# Reshaping a minibinder against a PemK-like protein

The surface this minibinder covers, on a PemK-like protein from a Vulcanimicrobiota bacterium, is a patchwork of short strands and loops, with arginines and lysines scattered among small hydrophobic patches.

Target sequence: MTPGSIVVVDWRDALPESGEPSKQRPAVVVGRGDLFHGDFGYLLVVPLTGDAAMCIAEASVEVPPTRENYCSKRCYALSWNVQSVPKRRVRATEARVTAAELKAIRDQIARLVER

Starting binder, 88 residues: SGKISFEEFDDFLYELALRAAEKFDDPELVQDVGAQLAVVAGAAKEKGDEVDLDIKERVEAIFDEFEATEGTEDEADAMFDKFDAVMN

In silico complex, binder last:
Amino acid sequence: MTPGSIVVVDWRDALPESGEPSKQRPAVVVGRGDLFHGDFGYLLVVPLTGDAAMCIAEASVEVPPTRENYCSKRCYALSWNVQSVPKRRVRATEARVTAAELKAIRDQIARLVER
Amino acid sequence: SGKISFEEFDDFLYELALRAAEKFDDPELVQDVGAQLAVVAGAAKEKGDEVDLDIKERVEAIFDEFEATEGTEDEADAMFDKFDAVMN
Repeated sequence: MTPGSIVVVDWRDALPESGEPSKQRPAVVVGRGDLFHGDFGYLLVVPLTGDAAMCIAEASVEVPPTRENYCSKRCYALSWNVQSVPKRRVRATEARVTAAELKAIRDQIARLVER
Repeated sequence: SGKISFEEFDDFLYELALRAAEKFDDPELVQDVGAQLAVVAGAAKEKGDEVDLDIKERVEAIFDEFEATEGTEDEADAMFDKFDAVMN
């Protein structure tokens, strides 16, 4: 699982009504491969959603459907909801976002934590 | 029974994702179904360059059952569990 990979995260044990992602939901891997590679037991991910109402200006990236991302309708990467997840919750896929989309997501995350 | 290439199976799975998008209006559900199918593709790729035709037929039957429902989140989760059983 490399940066730009789409994965499915098992959030079925999230607290009900917490505002956390719930169920088994797709996400984009955004953490640096050199930091999260190997024995480190976590990934840094951004949820994907089909729900445009979840978007925040300058903190979400539109992901148009492509053969490579397995989105059959427009999706949104929620950069504002970046989070660390244990690798044991994560299922790999063959799907990916584009390099430009990954860069846009990472740029948004950097601006969100920039002084 | 026969076999198909991974590329043929991958194309078939993407076609199912498109069918879900045509059948259901819920954008969250449609995204989830696409992601499930991408997991199935990843599992098949891990096993090799060819896929048993029986696997394709079982996956199609599971999807057809889901497509005939109202498409609730619970029904999609049940479908995902059935896909896991086929691929493992």

The binder's first helix lies along the target loop from Thr66 to Lys73. Its second runs from target Arg25 and Gly50 across to Arg91 and Glu94, and its fourth approaches target Lys23 and Gln24.

All structures and outcomes here are computed by a prediction model, not measured in an assay. Each mutant is made from, and compared with, the best design so far, called the parent.

## D74E and F80E

Should the binder carry D74E and F80E, its predicted affinity falls. Glu74 loses the salt bridge Asp74 makes with target Lys23. Glu80 hydrogen bonds to target Gln24 but gives up the phenyl ring's packing against that residue and Val8. The starting design remains the parent.

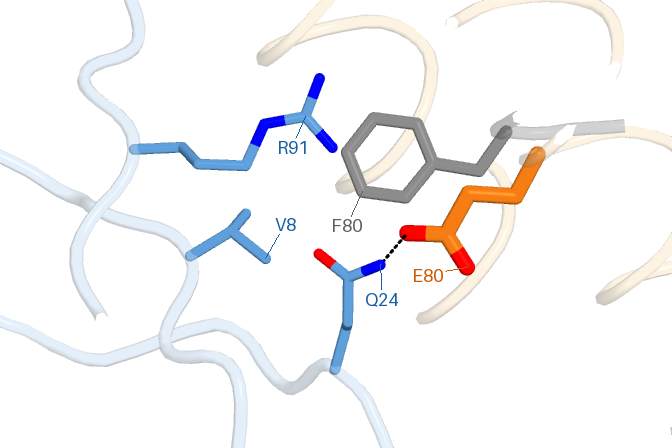
F80E near target Val8, Gln24 and Arg91, with the old side chain gray, the new one orange and target residues blue. Throughout, dashed lines are the polar contacts of just the one model drawn; the text counts only contacts that most of the models share.

## L13F and E28P

This pair, compared with the parent, is predicted to reduce affinity sharply. Phe13 only grazes target Tyr70, where leucine packs. Pro28 rests on target Asp51 but, lacking a carboxylate, cannot keep the salt bridge to target Arg25 or the hydrogen bond to Thr49. New salt bridges elsewhere apparently fail to compensate.

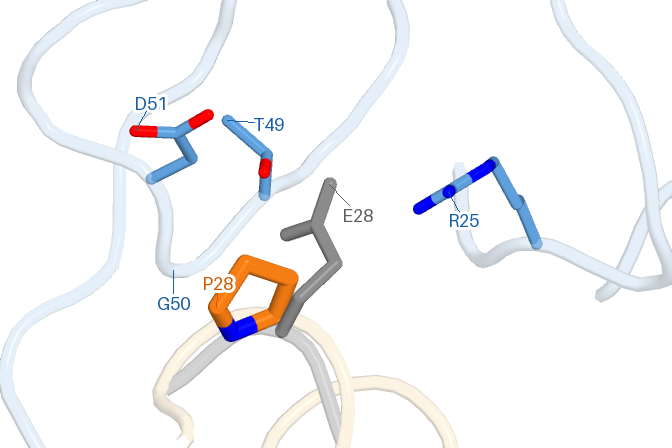
E28P beside target Arg25, Thr49, Gly50 and Asp51.

## L18N and L37W

What L18N and L37W produce is much weaker predicted binding. Asn18 trades packing on target Ser72 for a hydrogen bond, and Trp37 still meets target Tyr70. However, binder Leu13 loses Tyr70 and binder Ala17 loses its backbone bond to Ser72, so the large indole may be crowding this loop.

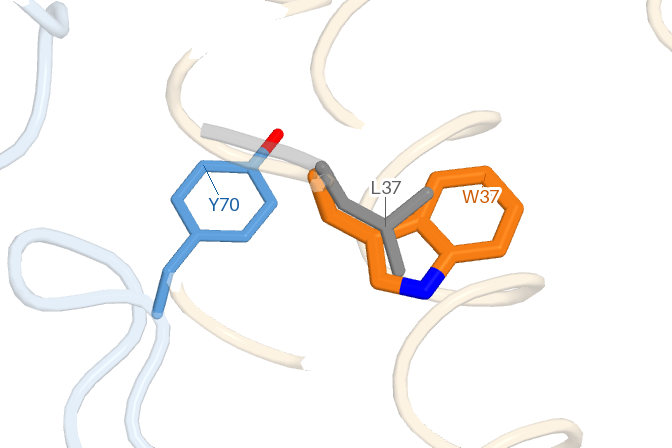
L37W against target Tyr70.

## L13W and L18Y

Should the binder carry L13W and L18Y, its predicted affinity drops steeply. Tyr18 preserves the packing on target Ser72, but Trp13, like Phe13, scarcely reaches target Tyr70. Binder Asp10 also loses bonds to target Arg67 and Tyr70. The added bulk probably unseats the first helix.

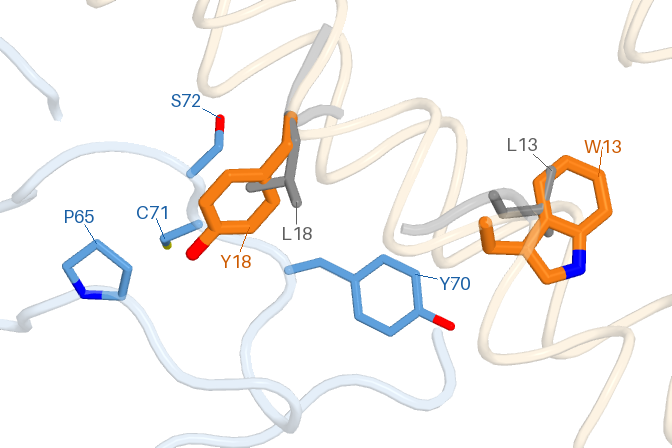
L18Y and L13W along target Pro65, Tyr70, Cys71 and Ser72.

## Q31N and Q36E

Together, Q31N and Q36E are predicted to enhance affinity. The shorter Asn31 keeps target Cys75 and exchanges Pro26 for Thr49. Gln36 has no stable partner, whereas Glu36 forms a salt bridge with target Arg91. That charge pair is a plausible source of the gain, though the replacements are not tested separately. This mutant becomes the parent.

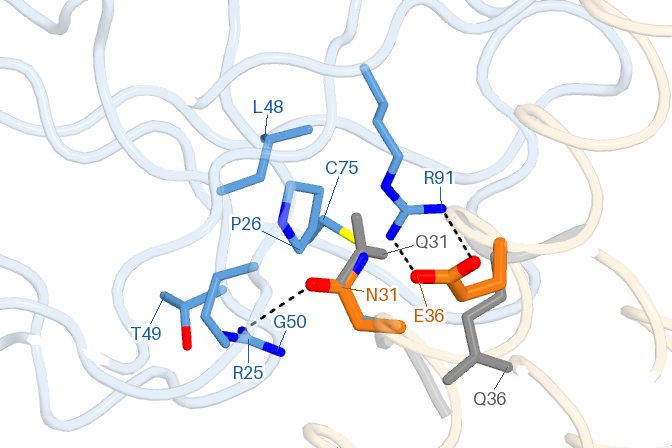
Q31N and Q36E with target Pro26, Thr49, Cys75 and Arg91.

## A21G and F80R

What A21G and F80R produce is tighter predicted binding. Gly21 swaps alanine's packing on target Ser72 and Lys73 for a backbone hydrogen bond to Lys73, perhaps because losing the methyl allows a closer approach. Phe80 has no lasting contact in this parent, while Arg80 lies against target Gln24 and Arg91, despite sharing the latter's charge. Both replacements are carried forward.

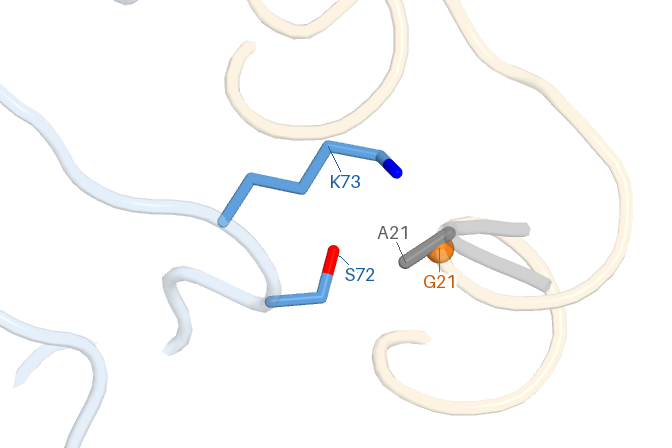
A21G beside target Ser72 and Lys73.

## D25L and G34Y

Should the binder carry D25L and G34Y, its predicted affinity falls a long way. Leu25 loses aspartate's faint contact with target Lys73. Tyr34, unlike glycine, packs along target Tyr70 to Ser72 and adds hydrogen bonds, but binder Asp10, Tyr14 and Glu28 each lose a contact. The ring may wedge the surfaces apart.

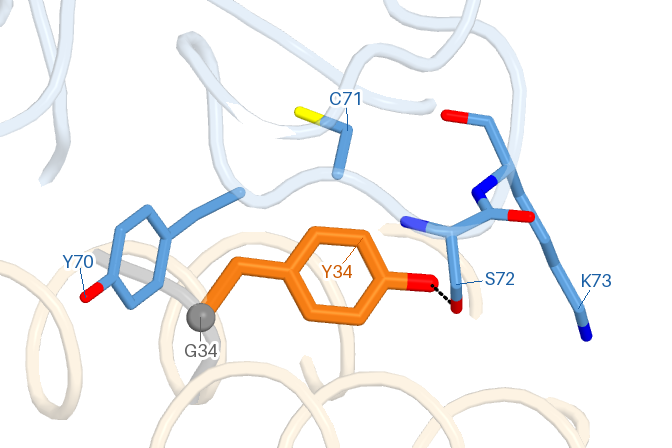
G34Y against target Tyr70, Cys71, Ser72 and Lys73.

## G21P and F24Y

Relative to the parent, G21P and F24Y are predicted to reduce affinity greatly. The binder shifts: Pro21 meets target Pro26 instead of bonding to Lys73, and position 24 drifts from the edge of target Lys73 toward Gln24 and Arg25. Salt bridges to target Arg25 and Glu94 break. Proline's constrained backbone is a likely cause.

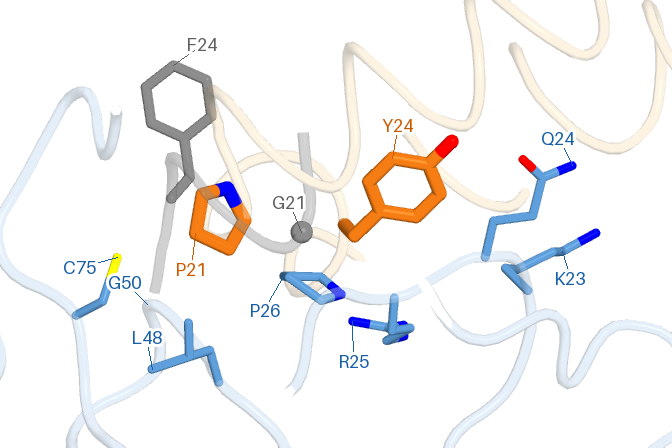
G21P and F24Y near target Gln24, Arg25 and Pro26, with the old binder laid onto the new pose.

## F6K and E7R

What F6K and E7R produce is essentially unaltered predicted binding. Lys6 loses most of phenylalanine's contact with target Glu94, and position 7 stays marginal to target Arg67. Binder Asp10 loses its salt bridge to Arg67 and two backbone bonds, suggesting these matter less than they appear to. The parent is retained.

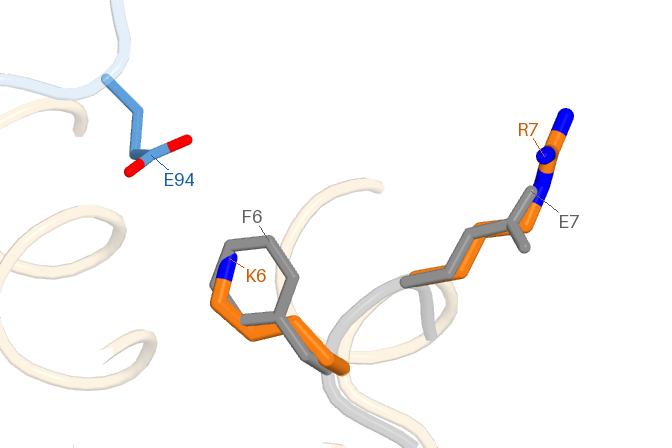
F6K and E7R, with target Glu94.

## Y14F and R80F

Should the binder carry Y14F and R80F, its predicted affinity declines. Without the hydroxyl, Phe14 still packs on target Arg67 and Tyr70 but no longer reaches Thr66. Phe80 gives up arginine's contacts with target Gln24 and Arg91. Either loss could be responsible.

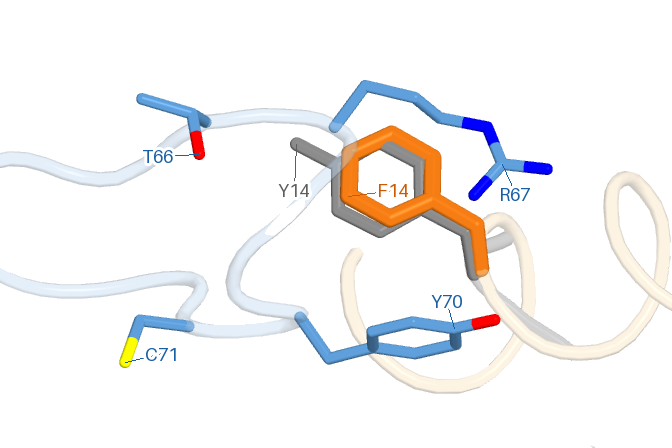
Y14F beside target Thr66, Arg67, Tyr70 and Cys71.

## Y14N and G21W

This combination is predicted to reduce affinity severely. The model cannot place the binder reliably, so there are no new contacts to interpret. Asparagine removes the ring lying on target Thr66, Arg67 and Tyr70, while tryptophan presumably obstructs the close approach to target Lys73.

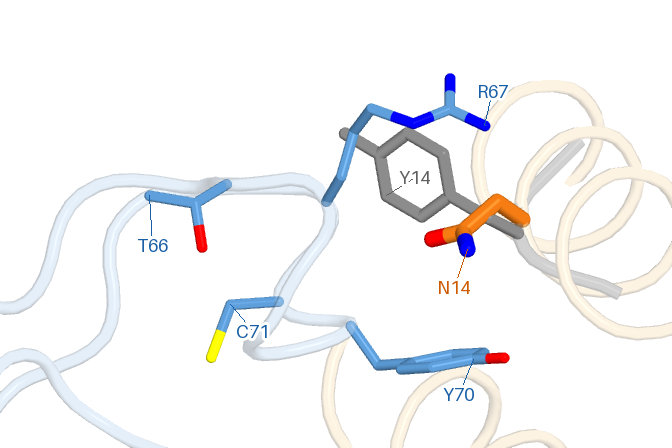
Y14N with target Thr66, Arg67, Tyr70 and Cys71.

## D10S and G42A

What D10S and G42A produce is stronger predicted binding. Ser10 surrenders aspartate's salt bridge and hydrogen bonds, only brushing target Arg67 and Tyr70. Gly42 merely skims target Glu94, whereas Ala42 packs on Thr93. Alanine also favors a helix more than glycine does, which may help, but the contacts alone do not explain the gain. This becomes the parent.

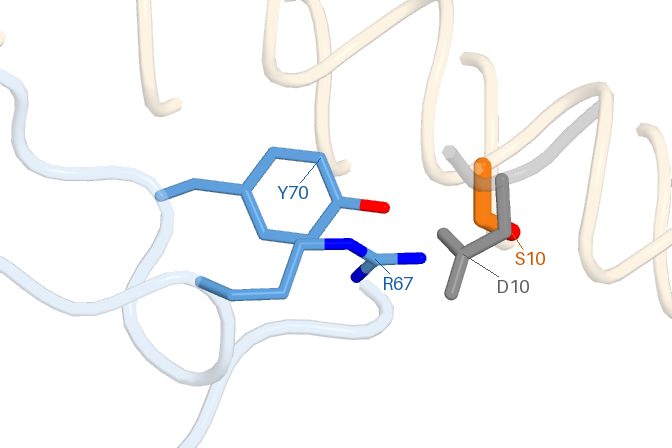
D10S near target Arg67 and Tyr70.

## E28D and R80F

Should the binder carry E28D and R80F, its predicted affinity holds about steady. Asp28 keeps the hydrogen bond to target Thr49 but loses the Arg25 salt bridge and Gly50 backbone bond, while escaping the like charge of Asp51. Phe80 again finds no partner, where arginine packs on target Gln24. Its being tolerated here hints that Y14F drove the earlier decline. The parent stays.

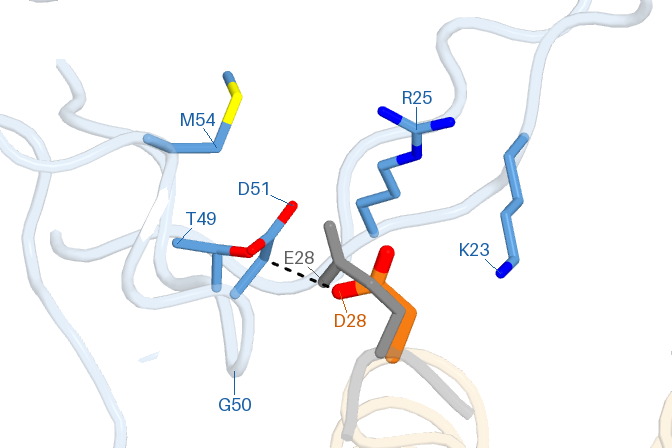
E28D among target Arg25, Thr49, Gly50 and Asp51.

## L13F and R80S

Compared with the parent, L13F and R80S are predicted to reduce affinity markedly. Phe13, like leucine in this parent, hardly meets target Tyr70. Ser80 loses target Gln24 and only grazes Arg91. These small changes do not account for the drop, although every mutant with an aromatic at 13 fares badly.

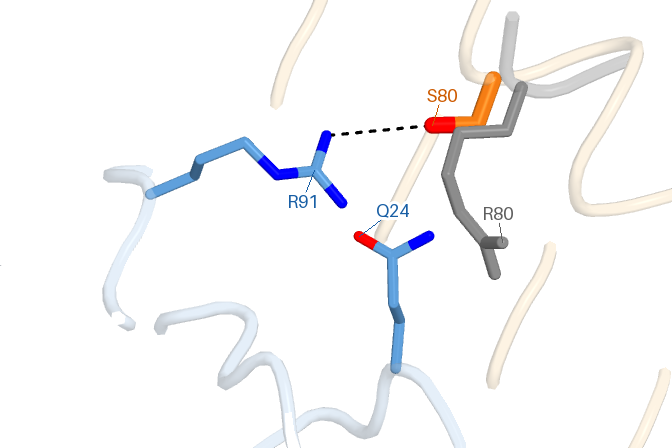
R80S near target Gln24 and Arg91.

## E36S and A38R

What E36S and A38R produce is far weaker predicted binding. Ser36 forfeits the salt bridge to target Arg91. Arg38 still packs on target Tyr70 and Thr93 and reaches the Asn69 backbone, but loses alanine's main-chain bond to Glu94. Binder Val30, Asn31 and Ala41 also lose contacts, as though arginine props the second helix away.

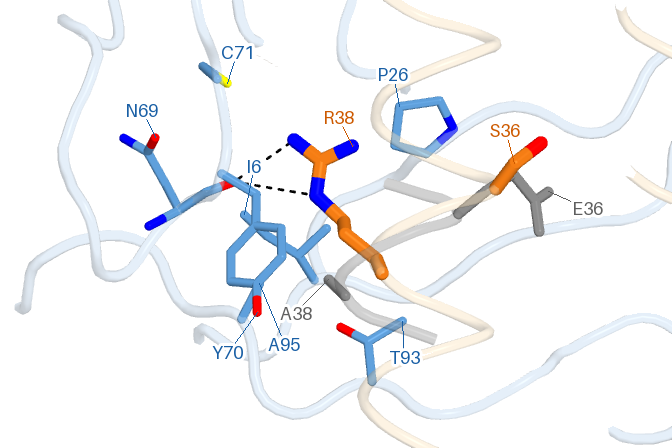
A38R and E36S, with target Asn69, Tyr70 and Thr93.

## Y14T and V39S

Should the binder carry Y14T and V39S, its predicted affinity falls sharply. Thr14 is too short to reproduce tyrosine's packing on target Thr66, Arg67 and Tyr70 or its hydrogen bond to the Cys71 backbone. Ser39 exchanges hydrophobic contact with target Val8 for a hydrogen bond to Arg91. Binder Leu18 and Gly21 also lose their hold on the target loop.

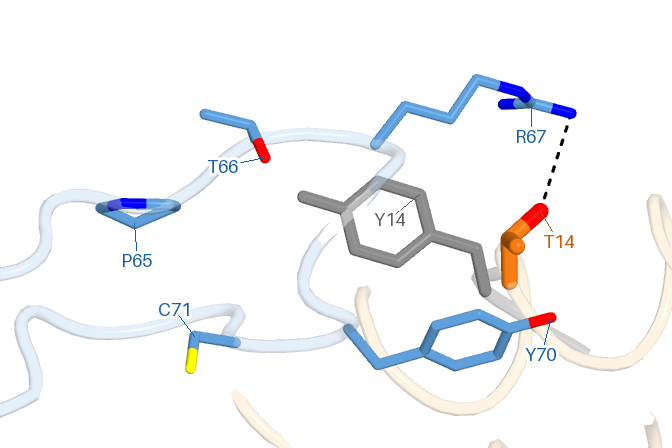
Y14T beside target Thr66, Arg67, Tyr70 and Cys71.

## D25P and E28D

This pair is predicted to leave affinity roughly unchanged. Pro25, like aspartate, stays at the fringe of target Lys73. This time Asp28 retains the bonds to target Arg25, Thr49 and Gly50, so either acid seems to serve. The parent is kept.

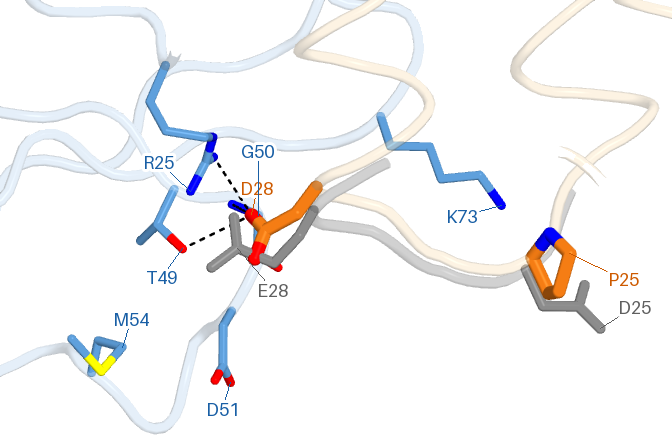
E28D and D25P with target Arg25, Thr49, Gly50 and Lys73.

## The resulting design

The best design carries D10S, A21G, Q31N, Q36E, G42A and F80R. It is predicted to bind far better than the start, with a confidently modelled interface.

Final sequence: SGKISFEEFSDFLYELALRAGEKFDDPELVNDVGAELAVVAAAAKEKGDEVDLDIKERVEAIFDEFEATEGTEDEADAMRDKFDAVMN

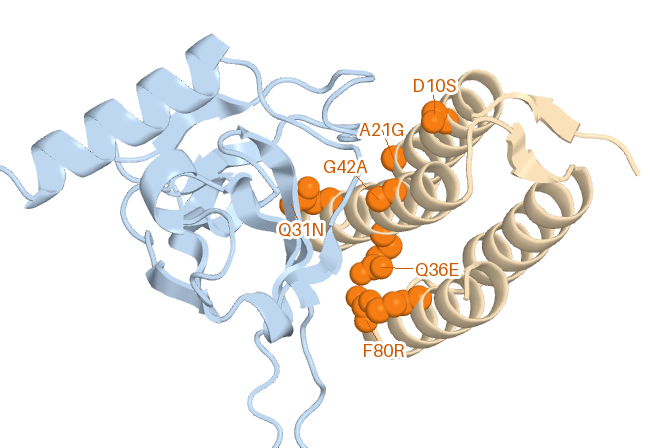
The whole complex, with the target pale blue, the binder pale orange and side chains that differ from the start as orange spheres.

## What this target wants

Since replacements come in pairs, individual preferences remain inferences. Along the target's Thr66 to Lys73 loop, the predictions favor tyrosine at binder position 14, offering both a ring and a hydroxyl, with leucines at 13 and 18 and glycine at 21.

On the second helix they favor acids facing the target's arginines: Glu or Asp at 28 and the unvaried Asp32 for Arg25, and Glu36 for Arg91. Between and beyond these, compact residues fit: Asn31 by target Cys75, Gly34 and Ala38 by Tyr70, Val39 on Val8 and Ala42 on Thr93. Binder positions 6, 7, 10 and 25 look more forgiving, and 80 accepts arginine or phenylalanine.

The predictions argue against aromatics at 13, bulk at 21, 34, 37 or 38, proline at 21 or 28, and small polar residues at 14. A side chain that adds contacts of its own appears to be of little use if it lifts its neighbors off the target.